The site on L-rhamnose mutarotase poses a mixed chemical problem. An alanine-rich helix offers little side-chain relief to grip, nearby strands present methionine and leucine, and a loop combines nonpolar side chains with amide groups that need hydrogen-bond partners. A nanobody had to fit all three surfaces at once.

Target sequence: MRSVLALDLKDDAELIAQYEAHHRRIWPEIARHLRQHGVTAMEIYRLGTRMMMIMETDDAVFDAAAMAAATADDPKVREWEELMWRFQAPTPWTPTGQKWIPMTRIFDLAGQAGEEDQED

Starting nanobody sequence: EVQLVESGGRLVRTGGSLRLSCAASGFTSSIDALGWFRQAPGKEREVVAAISLSSGSTWHADFVKGRFTISRDNAKNTVYLQMNSLKPEDTAVYYCAAFSLFGGRGGAFYWGQGTQVTVSS

Co-folded model of the target and the binder:
Amino acid sequence: MRSVLALDLKDDAELIAQYEAHHRRIWPEIARHLRQHGVTAMEIYRLGTRMMMIMETDDAVFDAAAMAAATADDPKVREWEELMWRFQAPTPWTPTGQKWIPMTRIFDLAGQAGEEDQED
Amino acid sequence: EVQLVESGGRLVRTGGSLRLSCAASGFTSSIDALGWFRQAPGKEREVVAAISLSSGSTWHADFVKGRFTISRDNAKNTVYLQMNSLKPEDTAVYYCAAFSLFGGRGGAFYWGQGTQVTVSS
């Protein structure tokens, strides 16, 4: 399954640079946590202070309840998430206290009439 | 705002049963699961059970498997924890929680004020 999520950064060039530096080599415990729970791909993109995450999960492994519970229970994962709050900011549409929020897909070419060569 | 209000905690005897309820409101699609954690005196909070908001799949910690069951009533926006075969070591404050894969306000998740469960011998 593919998910697209949005989050902002605080508008401070030094903080943005530090955030990017942390993502060049994330803590091994965080990478392990993601992979153990069936995250098969994750990319984060930035334009100015807006970020987009593209995440792919293996439906045979991924269990949102199990992963969310593990995130809440693991001190190292909690520590990483608290560190990330130093740099991150809510978008104008992010509910208070929340971080990454899903974006709505508004277009999918594969679902359009007259397409010959792809299954959606 | 996410708001979570627990109820149903009380004193029960060993081997007894109890059902906790959590009224939940203020959700967005960014909350991945609802569940329960507990905190016994002198211990850190530990996750007891969770239910996925998207799929309804459930997860239970090994120390409660076979005894506790999480469920959700979507119509009432309420999460339940059915606790059977209670033991003295289940004595704790039980918190309803909203879980996120990537954390939330004040850490990784939201939680309510808690409800006390006491299991006597």

All structures and binding effects described here came from computation rather than measurement. Residues are numbered sequentially along each chain, not by an antibody scheme, and every swap was made in the binder.

## Trial 1: G103W

Predicted affinity following G103W, in CDR3, turned out far lower than that of the starting design. The glycine had only grazed target T71 and K99, whereas the tryptophan lay against target E81 and hydrogen-bonded to K99 through its backbone. These added contacts did not explain the loss; the loop may have needed glycine's small size or flexibility.

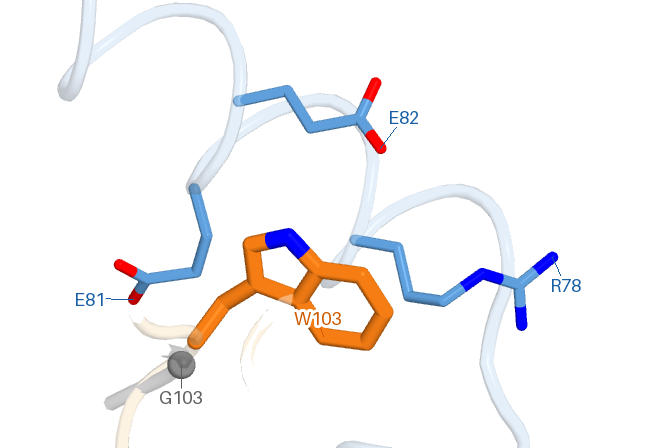
G103W beside target R78, E81 and E82, with the old side chain gray, the new one orange and target residues blue. These views use one predicted model apiece and draw its polar contacts as dashes; the discussion ignores those that don't recur across predictions.

## Trial 2: S55D/L101I/F102T/G104T

After S55D/L101I/F102T/G104T, the binder showed a large predicted loss in affinity. In CDR3, L101 had rested on target F62, A64 and M67, and F102 on target M42, M53, M55 and W100. G104 and the CDR2 residue S55 had made little or no contact. The variant could not be placed reliably. Removing an aromatic ring from a hydrophobic patch was a plausible cause, although no swap was isolated.

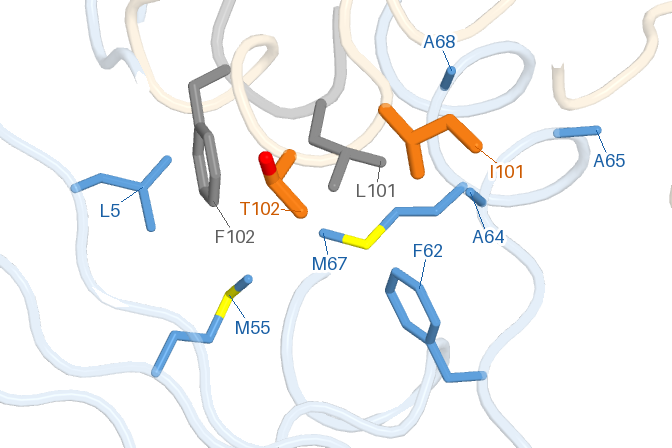
F102T and L101I laid onto the earlier design's pose, with target L5, M55, F62 and M67.

## Trial 3: S55D/L101I/F102S/G104Y

Relative to the starting design, S55D/L101I/F102S/G104Y made the modelled interaction far weaker, and no dependable binding geometry emerged. A small hydroxyl side chain again replaced the F102 ring. Tyrosine at binder position 104, where glycine had brushed target W85, did not rescue the combination.

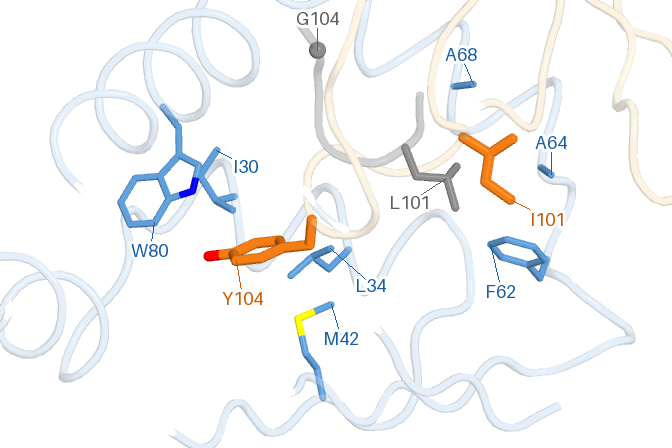
G104Y and L101I laid onto the earlier design's pose, with target I30, L34, F62 and W80.

## Trial 4: A33T

The main point about A33T was that it greatly weakened the predicted interaction. This CDR1 alanine had lightly touched A65 and A68 of the target helix. The variant's position on the target was uncertain, but a branched threonine may have needed more room than the methyl group it replaced.

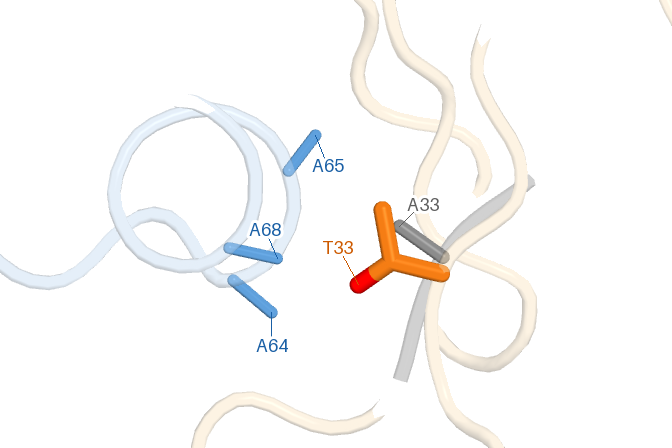
A33T laid onto the earlier design's pose, facing target A64, A65 and A68.

## Trial 5: I31H/A50G/L101N/G107R

Following I31H/A50G/L101N/G107R, the nanobody was expected to bind far less tightly. A50 in CDR2 had sat against target A65, and L101 against a nonpolar patch, while I31 and G107 had been peripheral. No reliable complex was obtained. Deleting a methyl group and putting a polar amide among hydrophobic residues could both have hurt, but the effects were not separated.

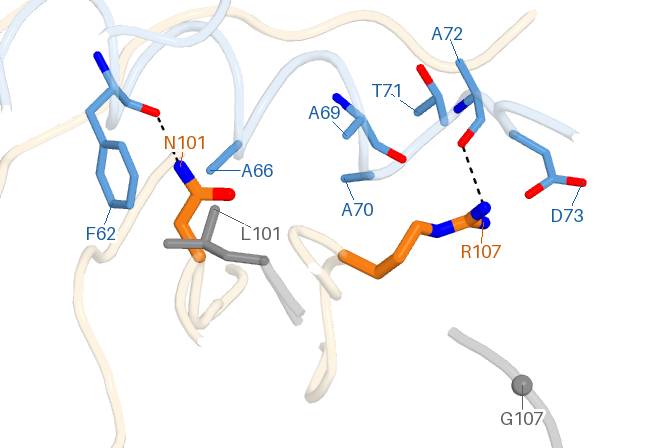
L101N and G107R with target F62, A69, T71, A72 and D73.

## Trial 6: R105I

R105I was classed as neutral for predicted affinity. The CDR3 arginine had skimmed target W85. Isoleucine reached target I30, L34, M42 and W80 and made a backbone hydrogen bond to E81. Binder F102 also gained a backbone bond with target W100 and contact with P102. The richer, chemically well-matched interface brought no clear benefit, and the swap was not kept.

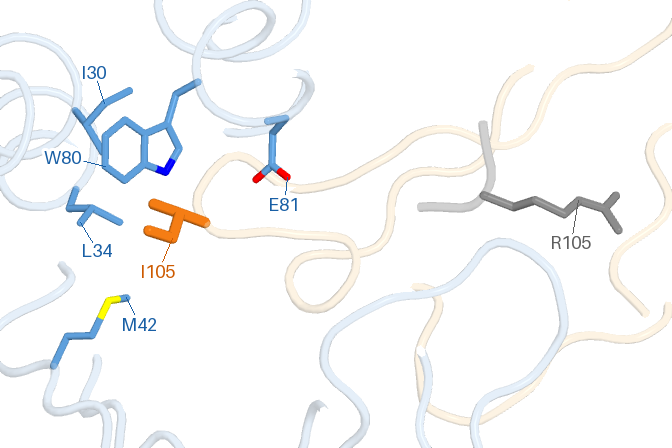
R105I with the old binder laid onto the new pose, among target I30, L34, M42, W80 and E81.

## Trial 7: I31H

Computed affinity following I31H turned out essentially unchanged. This CDR1 position traded a glancing contact with target Q98 for equally light ones with S3, L5, M55 and P102, and binder Y110 stopped packing against Q98. The swap was dropped, but its neutrality suggested that I31H alone had not caused the loss in trial 5.

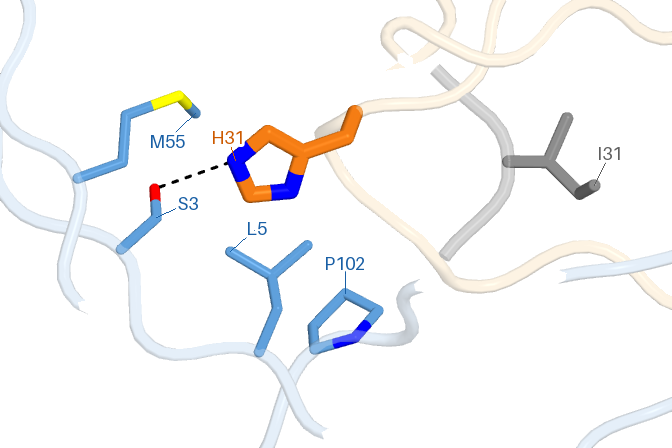
I31H with the old binder laid onto the new pose, near target S3, L5, M55 and P102.

## Trial 8: I31D/S100I/L101R/F109L

After I31D/S100I/L101R/F109L, predicted affinity was on a par with the starting design, which remained the best design so far. R101 kept contact with target F62 but lost A64, M67 and the backbone hydrogen bond to T71. D31 reached target F62, I100 grazed target G97 and Q98, and L109 covered target T71 as well as A72. New contacts from binder F102 to target W100 and P102, and from binder R105 to target H23, may have offset the losses.

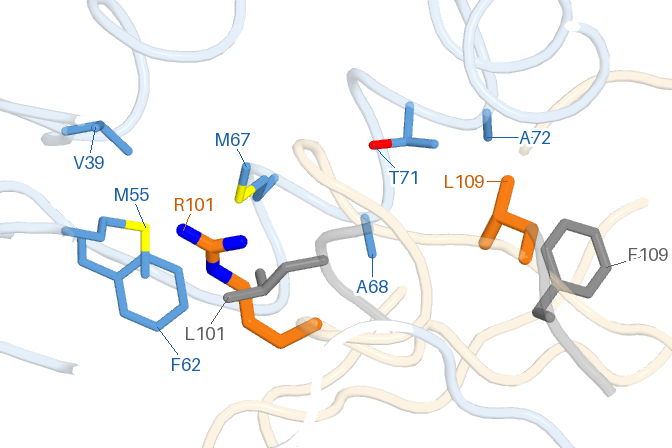
L101R and F109L with target F62, M67, T71 and A72.

## Trial 9: A33Y

Relative to the best design so far, A33Y made the predicted interaction far weaker, with no trustworthy placement of the binder. Threonine and tyrosine differ greatly in shape, yet both are larger and more polar than alanine. Their shared result suggested that the space facing target A65 and A68 suited a small nonpolar residue.

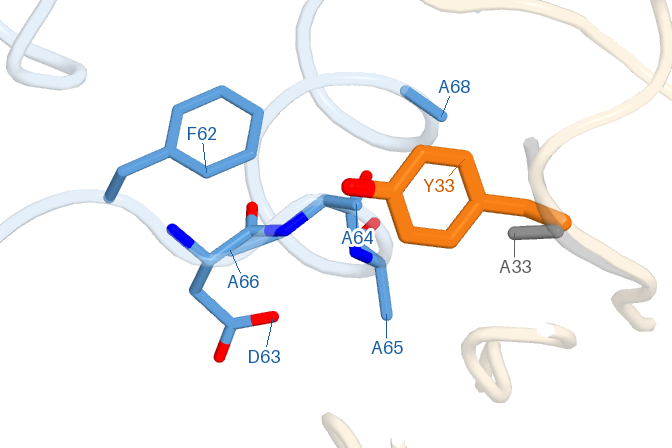
A33Y laid onto the earlier design's pose, with target F62, A64, A65 and A68.

## Trial 10: L101V

The key finding for L101V was that it greatly strengthened the modelled interaction, and it was carried forward. Like leucine, valine lay against target F62, A64 and M67 and kept the backbone hydrogen bond to T71, while binder framework residue V47 lost contact with target A72. The contacts did not explain the gain. The shorter, less flexible side chain may simply have fitted the same patch better.

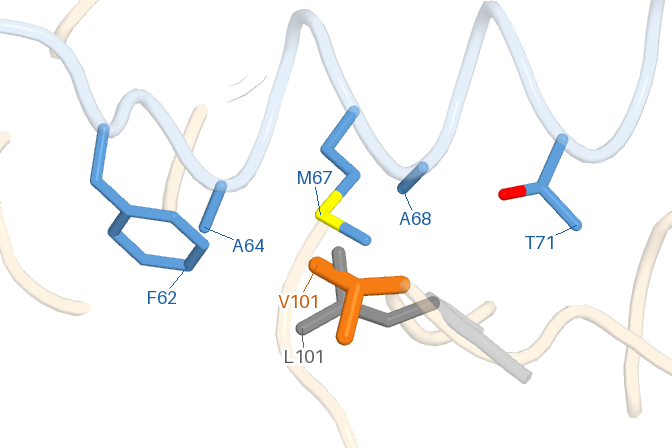
L101V against target F62, A64, M67, A68 and T71.

## Trial 11: S30G

Following S30G, the nanobody was predicted to bind more tightly, and the swap joined L101V. The CDR1 serine had hydrogen-bonded to target Q98 and touched target I101; glycine only brushed these residues and P102. Because direct contact decreased, the benefit may have come from extra room or backbone freedom beside the target loop.

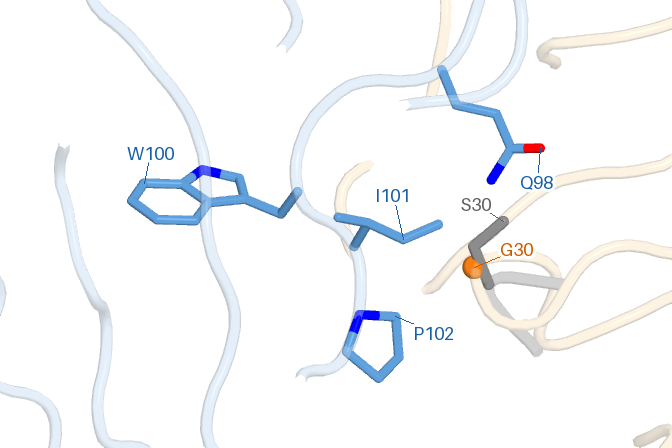
S30G beside target Q98, W100, I101 and P102.

## Trial 12: T28L/G30L/I31L/D32W

The CDR1 set T28L/G30L/I31L/D32W was classed as reducing predicted affinity. L30 gained packing with target P95, I101 and P102, and W32 with target F62. However, L28 lost threonine's contact with target P95 and its hydrogen bond to Q98, and position 31 loosened its hold on Q98. The added hydrophobic bulk apparently did not repay these losses.

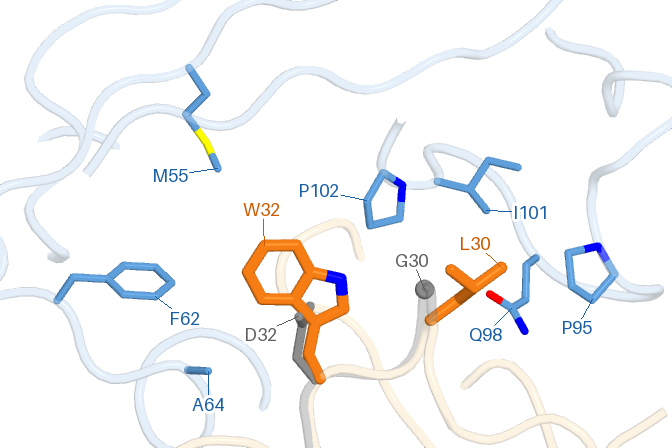
G30L and D32W with target F62, P95, I101 and P102.

## Trial 13: G30M

Predicted affinity following G30M turned out far lower, although methionine settled against target P102, which glycine had scarcely reached. Glycine thus outperformed both serine and methionine, consistent with a need for space or flexibility here. The contacts did not account for the size of the loss.

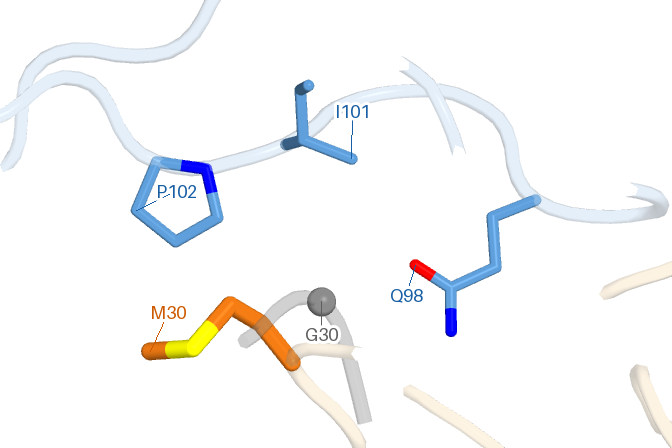
G30M near target Q98, I101 and P102.

## Trial 14: F109Y

After F109Y, computed affinity matched the best design so far, and the swap was set aside. Either ring at this CDR3 position leaned on target Q98, and the added hydroxyl found no partner on the target. Elsewhere, binder V101 gained contact with target A68, while binder E44 lost a salt bridge to target R78.

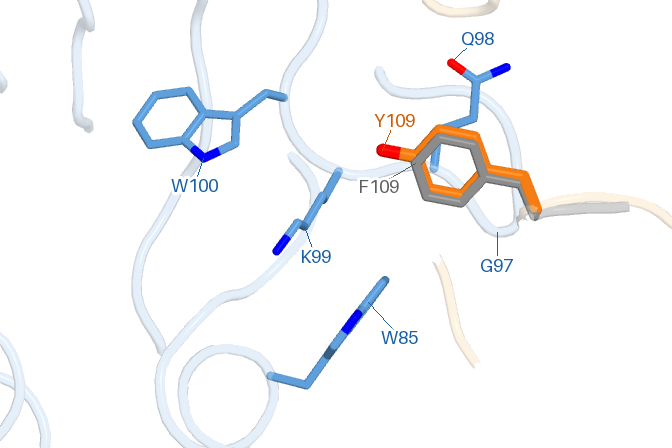
F109Y with target W85, G97, Q98, K99 and W100.

## Trial 15: S52F

Compared with the best design so far, S52F made the predicted interaction far weaker. The CDR2 serine had just reached target A64 and A65, and the variant could not be positioned with confidence. As at binder position 33, a larger side chain probably obstructed close approach to the helix.

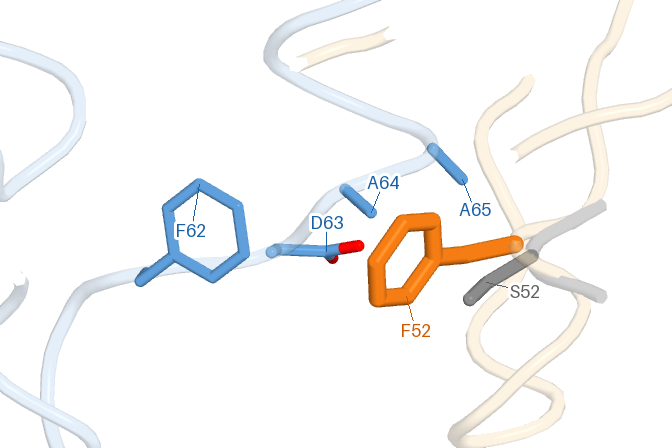
S52F laid onto the earlier design's pose, with target F62, D63, A64 and A65.

## Trial 16: S29P

S29P, in CDR1, left the modelled interaction about as strong as before and was not retained. Serine had grazed target I101 and P102. Proline fitted against P102 and made a backbone hydrogen bond to target Q98, but the salt bridge from binder E44 to target R78 disappeared, possibly cancelling the gain.

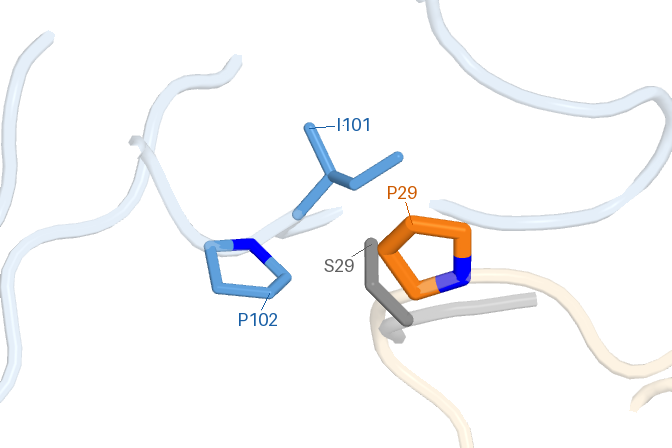
S29P beside target I101 and P102.

## Trial 17: F99M

Following F99M, the nanobody was expected to bind about as tightly as the best design so far, which stayed unchanged. Both side chains at this CDR3 position covered target A68, suggesting that the contact needed nonpolar surface but not an aromatic ring.

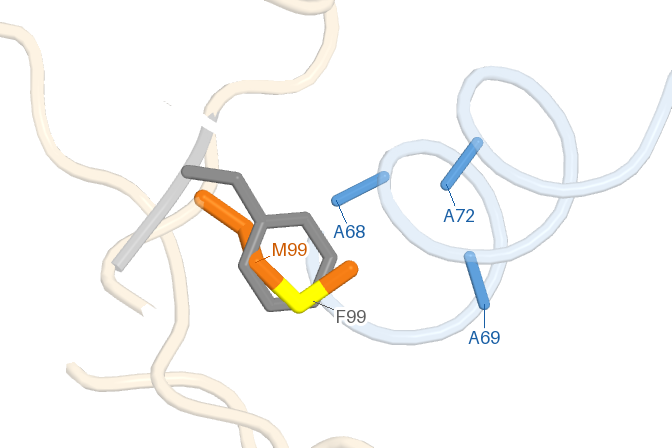
F99M facing target A68, A69 and A72.

## Trial 18: S29P/S54E/F99M/F109Y

S29P/S54E/F99M/F109Y was classed as enhancing predicted affinity, and all four swaps were kept. P29 hydrogen-bonded through its backbone to target Q98 and pressed against I101 and P102, which serine had only grazed. Y109 stayed on target Q98 and added a hydrogen bond to the K99 backbone, while M99 preserved contact with target A68.

Those three swaps had each been neutral alone. S54E, in CDR2, was never tested separately, and neither residue there engaged the target consistently. Small gains along the target loop may have added up, but no single swap could be credited.

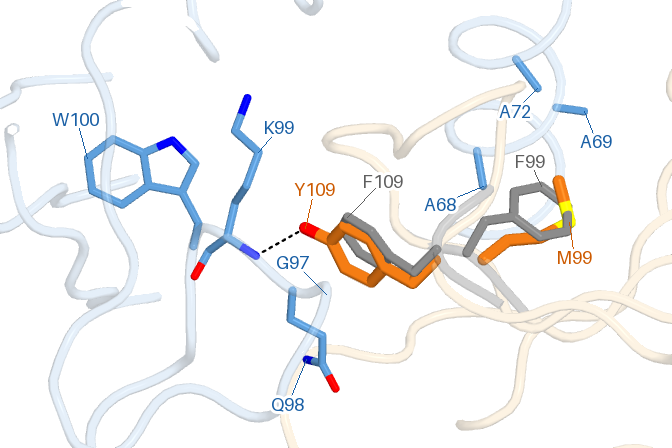
F109Y and F99M with target A68, A72, Q98 and K99.

## The best design and what the predictions favored

The best design overall carried S29P/S30G/S54E/F99M/L101V/F109Y. It was predicted to bind far better than the start, and its interface was modelled with confidence.

Final sequence: EVQLVESGGRLVRTGGSLRLSCAASGFTPGIDALGWFRQAPGKEREVVAAISLESGSTWHADFVKGRFTISRDNAKNTVYLQMNSLKPEDTAVYYCAAMSVFGGRGGAYYWGQGTQVTVSS

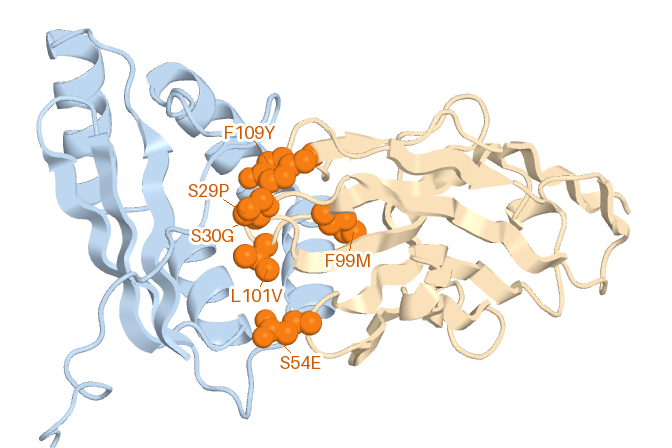
The final complex, with the target pale blue, the binder pale orange and side chains that differ from the start shown as orange spheres.

The predictions favored a hydrophobic center in CDR3: a compact valine at 101 against target F62, A64 and M67, phenylalanine at 102 against target L5, M53, M55 and W100, and methionine or phenylalanine at 99 over target A68. Binder F37, V47, A50 and W59 covered the alanine-rich helix, although their roles, like that of F102, were never tested singly.

Polar contacts surrounded this center. Binder T28, the P29 backbone and Y110 hydrogen-bonded to target Q98, and Y109 and Y110 bonded to the backbone of the same target loop. Binder S57 paired with target D63, and binder R105 formed a salt bridge with target E82.

The predictions also favored keeping small residues small: glycine at 30 and 103, alanine at 33 and serine at 52. They argued against adding bulk at these positions, and against combinations that replaced F102 with a small polar residue. Extra contacts alone were a poor guide to predicted affinity.